Editing a minibinder against a BRO-N domain-containing protein

The target is a BRO-N domain-containing protein from Phocaeicola, or possibly one domain of it.

Target sequence: MTNIFLHTTSIIPLFQKICRIKEPLFCAKDVATALGYSDTADAIQRHCKSGKKVFCPHGNGMDGTNMVYIPEKDVYRLIMRSNLPNAEQFQDWVCDEVLPSIRKHGGYLTPDKIEEVLSNPDTIIRLAMQLKNEP

Starting binder: DEITEEDLKLTEQIYNKYLRGYIRKGRKLAKESKYAEDAEEFLAEIEKIAREARREAKGVPKDEKAIILLEKFQELAEAYQKFMRKVRRKRRQ

A model of the two together, with the target as the first chain:
Amino acid sequence: MTNIFLHTTSIIPLFQKICRIKEPLFCAKDVATALGYSDTADAIQRHCKSGKKVFCPHGNGMDGTNMVYIPEKDVYRLIMRSNLPNAEQFQDWVCDEVLPSIRKHGGYLTPDKIEEVLSNPDTIIRLAMQLKNEP
Amino acid sequence: DEITEEDLKLTEQIYNKYLRGYIRKGRKLAKESKYAEDAEEFLAEIEKIAREARREAKGVPKDEKAIILLEKFQELAEAYQKFMRKVRRKRRQ
């Protein structure tokens, strides 16, 4: 009774938890859906390079669904290749602020981190030590 | 999230449920001459995977055991899907 119902209704969270232990992986369909792709399978095929097919069990039989899980770099590939408004906001931020800051200053600080650095001299010292020790 | 004893128990239950179901399906089809060769090959593969799972999981911490059983579960599922593609192909003939 209880174990069978838990098996059929709670399996997806367990497999997501266990699958992520070795490396952060994302359900490619969920990511593509959140980014507004109308044909998620096509988007995954065209833009993702490192997907792993994972059999995710469900139901009462021997059934399940093969789901594609992707590493973080493929998530960025989906975002950067998208014409969707949510993706364009991310693209603009990366291209207008993050990458130019890295090019000009060797790093990127969010506004909250900037306030923390300016209000804490030890933070500035730690950051300087990190930059000094880069190869 | 850290893997709990409950997570390991559930993983073991899923692994054992599918292993038993795959064995039952393989044995059922092995009785039909049309599928017998493919079914025996499938059953041998399932037995090999189960032996490896027991060997690799012996004496390891629960988080490693859960990972091993999940990986072996994926191998069982792949073997079953390959076998069933052969069965479906022969049914069309």
């Amino acid at each position: 009774m209880t174990n069978i119902f838990l098996h059929t209704t709670s399996i997806i969270p367990l497999f997501q938890k266990i699958c992520r232990i070795k490396e952060p992986l994302f359900c490619a369909k969920d990511v593509a859906t959140a980014l507004g792709y109308s044909d998620t399978a096509d988007a995954i095929q065209r833009h993702c390079k490192s997907g792993k097919k994972v059999f995710c069990p469900h139901g009462n039989g021997m059934d399940g669904t093969n789901m594609v899980y992707i590493p973080e770099k493929d998530v960025y590939r989906l975002i950067m290749r998208s014409n969707l408004p949510n993706a364009e906001q991310f693209q603009d931020w990366v291209c207008d602020e993050v990458l130019p800051s890295i090019r000009k200053h060797g790093g990127y600080l969010t506004p909250d981190k900037i306030e923390e650095v300016l209000s804490n001299p030890d933070t500035i010292i730690r950051l300087a030590m990190q930059l000094k020790n880069e190869p | 999230d850290e893997i709990t004893e409950e997570d390991l128990k559930l993983t073991e239950q899923i692994y054992n449920k599918y292993l038993r179901g795959y064995i039952r399906k393989g044995r059922k089809l092995a009785k039909e001459s049309k599928y017998a060769e493919d079914a025996e090959e499938f059953l041998a593969e399932i037995e090999k995977i189960a032996r490896e799972a027991r060997r690799e999981a012996k004496g390891v911490p629960k988080d490693e055991k859960a990972i091993i059983l999940l990986e072996k579960f994926q191998e069982l599922a792949e073997a079953y899907q390959k076998f069933m593609r052969k069965v479906r192909r022969k049914r069309r003939q």

All structures and effects on binding described here are computer predictions, not measurements.

Problem: With the starting binder as the template, the best design so far, what does G21L in helix 1 do?

Solution: The mutant is predicted to bind much more weakly. G21 only grazes target M62, and with leucine the binder has no reliable bound position. A bulky side chain may be hard to fit beside this target loop.

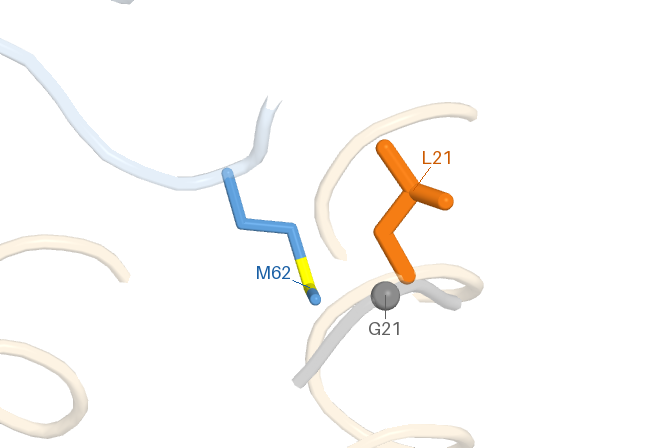
G21L near target M62, with the old side chain in gray, the new one in orange and target residues in blue. These views use one predicted model apiece and draw its polar contacts as dashes; the discussion ignores those that don't recur across predictions.

Problem: What follows from D1N in the opening loop, I14T and Y18K in helix 1, and Q74I in helix 3?

Solution: Predicted binding is far weaker. In the template, I14 packs against target I11 and F15, while Y18 and Q74 both meet target F55 and make hydrogen bonds to the target backbone. Losing nonpolar surface at 14 and 18 may hurt, but the mutant's placement is uncertain and no edit is isolated.

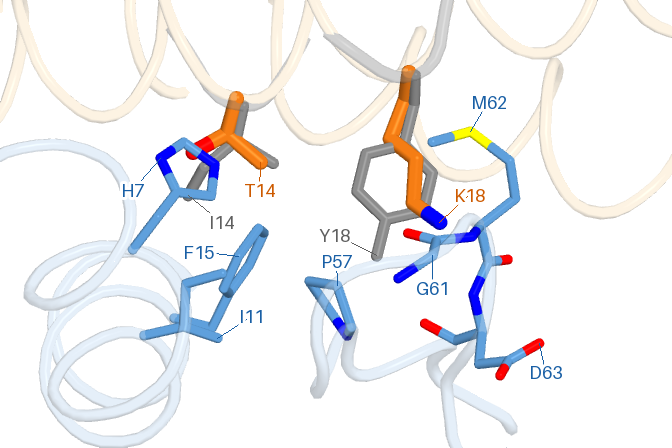
Y18K and I14T laid onto the template's pose, with target H7, I11, F15, P57, G61, M62 and D63.

Problem: How do T11M, I14D, K17M and Y18W, all in helix 1, fare?

Solution: This mutant is expected to bind much more weakly, and no dependable complex emerges. Aspartate brings a charge to a hydrophobic contact, and methionine cannot make binder K17's hydrogen bond to the backbone of target N60. Either could contribute.

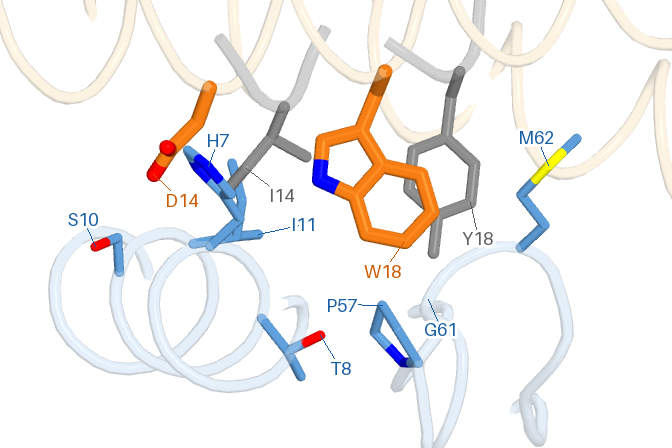
Y18W and I14D with target H7, T8, S10, I11, P57, G61 and M62.

Problem: What about D7P, I14Q and K17I in helix 1, with A77W in helix 3?

Solution: Much weaker binding is predicted, with no clear pose. Proline cannot keep D7's salt bridge to target K17 and may disturb the helix. Tryptophan may also crowd the spot where the small A77 rests against target F55.

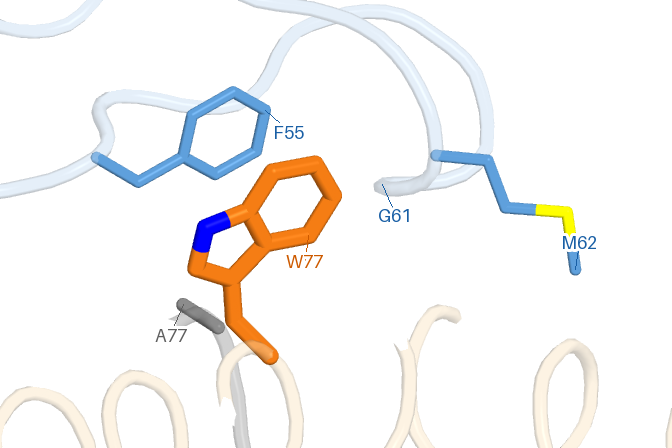
A77W with target F55, G61 and M62.

Problem: What happens when G21S is paired with I67A in helix 3?

Solution: Predicted binding is about the same, so the template stays. Serine adds a hydrogen bond to the backbone of target G61, but target K22 loses both its packing with I67 and its salt bridge with binder E71. Gains and losses may cancel.

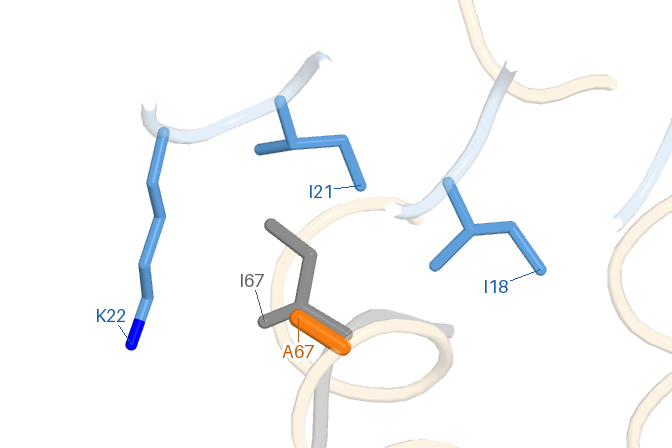
I67A with target I18, I21 and K22.

Problem: What comes of I14Y and K17T in helix 1, plus E71Y and F73G in helix 3?

Solution: The mutant is predicted to bind more weakly and cannot be placed with confidence. In the template, F73 lies against target F15, F55 and P57. Glycine removes that ring and tends to loosen helices, a plausible cause among several.

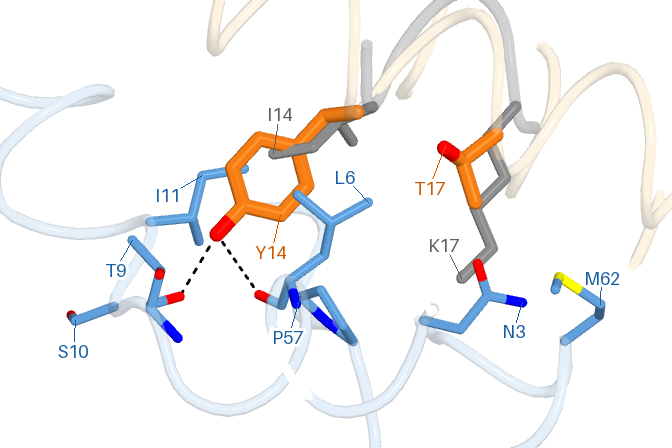
I14Y and K17T with target N3, L6, T9, S10, I11, P57 and M62.

Problem: How does the binder respond to E2I and T4L in the opening loop, together with D7Q and Q74N?

Solution: It is modelled as binding far more weakly, without a settled pose. D7Q removes the charge that pairs with target K17. Asparagine is shorter than Q74 and may not reach its hydrogen-bond partner, the backbone of target F55.

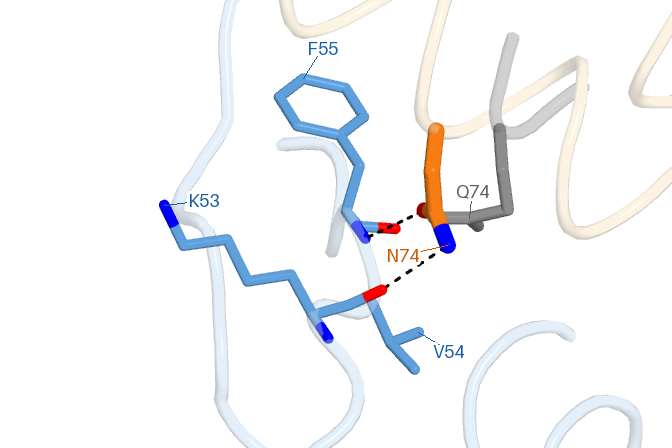
Q74N with target K53, V54 and F55.

Problem: What do L10F and Y18L in helix 1 do?

Solution: They weaken predicted binding and leave the pose uncertain. L10 sits against target L14, while Y18 covers target F55, P57 and M62 and hydrogen-bonds to the backbone of target D63. Leucine lacks tyrosine's ring and hydroxyl, though the larger F10 could also be responsible.

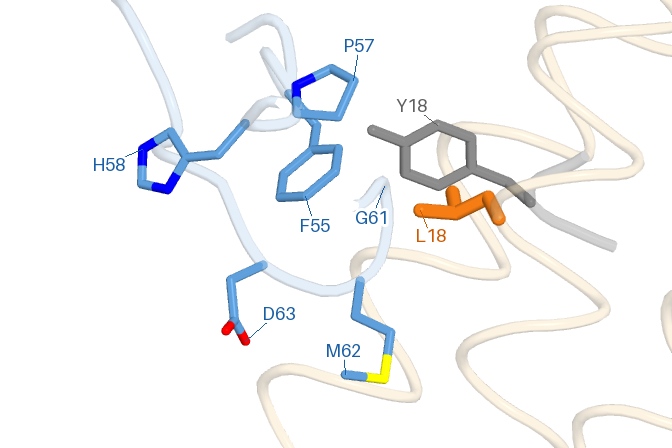
Y18L with target F55, P57, H58, G61, M62 and D63.

Problem: What is the effect of I67L and F73Y in helix 3?

Solution: The mutant is predicted to bind more tightly and becomes the template. Position 67 shifts its packing from target K22 to the hydrophobic I18. Y73 stays against target F55, trades target F15 and P57 for I11, and adds a hydrogen bond to the F55 backbone. Its hydroxyl plausibly suits this strand, although either edit could carry the gain. Binder D63 also gains a salt bridge to target R20.

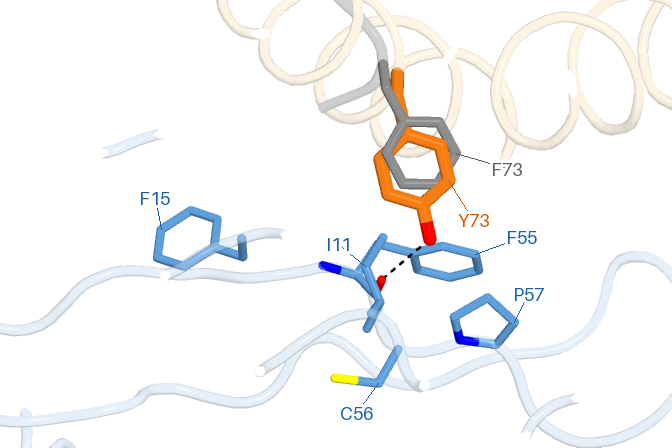
F73Y with target I11, F15, F55, C56 and P57.

Problem: What does Q13E in helix 1 do?

Solution: Predicted binding is essentially unchanged, and the edit is not kept. Neither side chain holds a lasting contact with the target here, which probably explains why the added charge matters little.

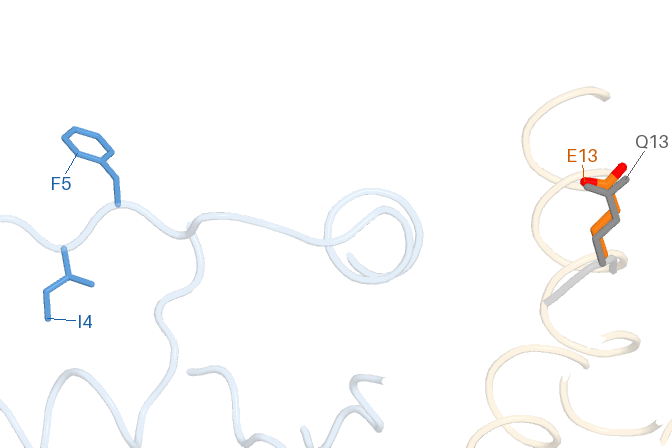
Q13E with target I4 and F5.

Problem: What if Q13E and K17G in helix 1 come with A77G and E78D in helix 3?

Solution: Tighter binding is predicted, and all four edits enter the template. E78 has no steady partner, whereas the shorter D78 forms a salt bridge with target K53 and a hydrogen bond with target N66. E13 now lies against target I4, and binder Y18 reaches target F5. Both glycines make only faint contact, with G77 giving up alanine's packing against target F55. Since Q13E alone is neutral, the gain seems to need at least one of the other edits.

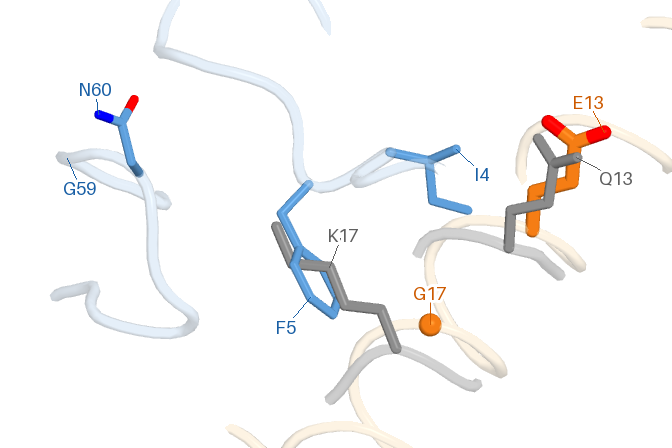
K17G and Q13E with target I4, F5, G59 and N60.

Problem: How do T11L and G17A in helix 1 fare with L67V and Y80H in helix 3?

Solution: This mutant is expected to bind more weakly. H80 loses the packing and hydrogen bond that Y80 makes with target D63, and L11 merely brushes target I18, where T11 sits snugly. V67 keeps its contact with that isoleucine, so positions 11 and 80 are the likelier causes.

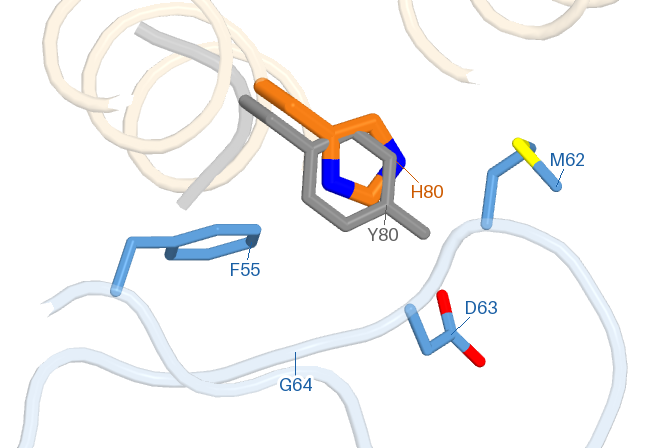
Y80H with target F55, M62, D63 and G64.

Problem: What results from T11V in helix 1 and D78E in helix 3?

Solution: Binding is computed to be much weaker. V11 still meets target I18, but E78 loses the salt bridge to target K53 and the hydrogen bond to target N66. This suggests that the acid's length matters, although T11V cannot be ruled out.

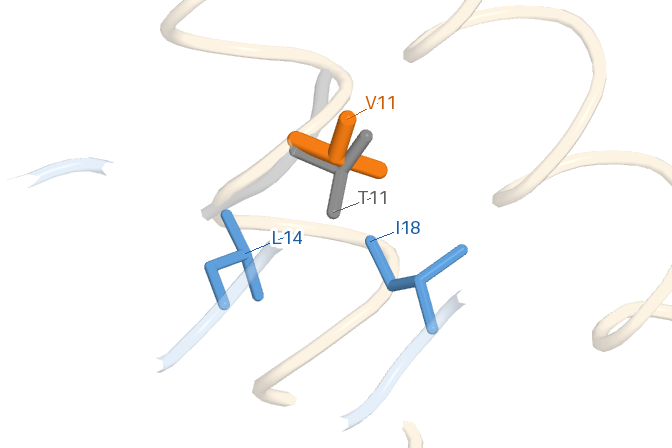
T11V with target L14 and I18.

Problem: What about G21W in helix 1 with Y73M in helix 3?

Solution: The mutant is predicted to bind more weakly. M73 keeps contact with target F55 but loses the backbone hydrogen bond and the packing with target I11. W21 settles against target M62 and D63, while binder Y22 loses its hold on M62. Either edit may be costly.

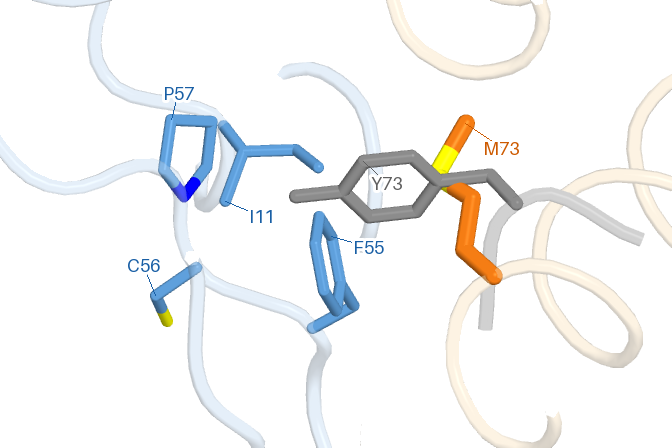
Y73M with target I11, F55, C56 and P57.

Problem: How does L70V in helix 3 affect the design?

Solution: Far weaker binding is predicted. Both side chains contact target F15 and I18, so the partners alone do not explain the drop. Valine is smaller and less suited to helices, and may fill this hydrophobic patch less well. Elsewhere, binder Y22 loses its hydrogen bond to the backbone of target M62.

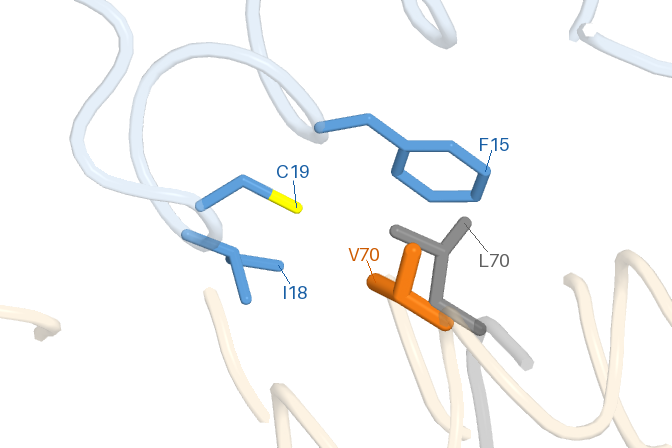
L70V with target F15, I18 and C19.

Problem: How does Y22F in helix 1 affect the design?

Solution: The mutant is predicted to bind more tightly and becomes the template. Without its hydroxyl, the ring gives up its hydrogen bond and packing with target M62 and lies against target F55. Binder Y80 joins it there, and binder Y18 gains a hydrogen bond to the backbone of target D63. Aromatic packing around F55 appears to outweigh the lost loop contact.

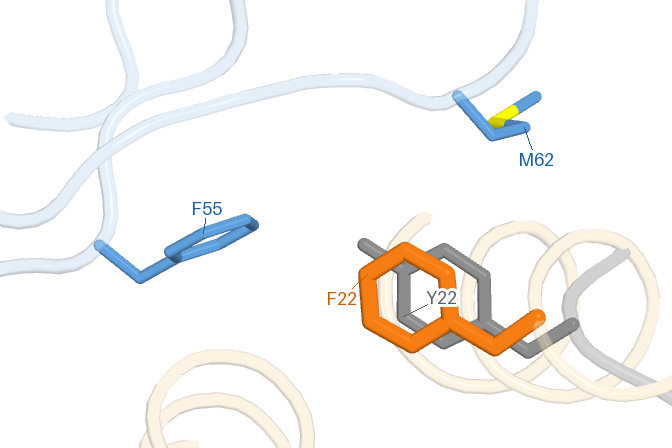
Y22F with target F55 and M62.

This last mutant is the best design overall. It carries Q13E, K17G, Y22F, I67L, F73Y, A77G and E78D, has a confidently modelled interface, and is predicted to bind much more tightly than the starting binder.

Final binder: DEITEEDLKLTEEIYNGYLRGFIRKGRKLAKESKYAEDAEEFLAEIEKIAREARREAKGVPKDEKALILLEKYQELGDAYQKFMRKVRRKRRQ

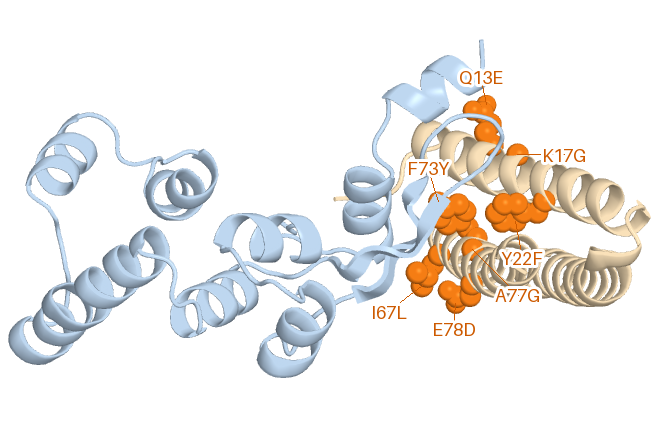
The final complex, with the target in pale blue, the binder in pale orange and side chains that differ from the start as orange spheres.

The predictions favor a binder that surrounds target F55 with aromatic rings, here Y18, F22, Y73 and Y80, while Y73 and Q74 hydrogen-bond to that residue's backbone. Along the target helix bearing L14, F15 and I18, they favor mostly nonpolar packing from binder L10, T11, L67 and L70. Polar contacts complete the interface: binder D7 pairs with target K17, binder D63 with target R20, and the short binder D78 with target K53 and N66.

Single edits give the firmest advice for predicted binding: keep leucine over valine at 70, prefer phenylalanine to tyrosine at 22, and avoid leucine at 21. Combined edits suggest, less certainly, avoiding polar replacements for I14, glutamate at 78, loss of the acid at 7, and replacement of Y18, Y73, Q74 or Y80.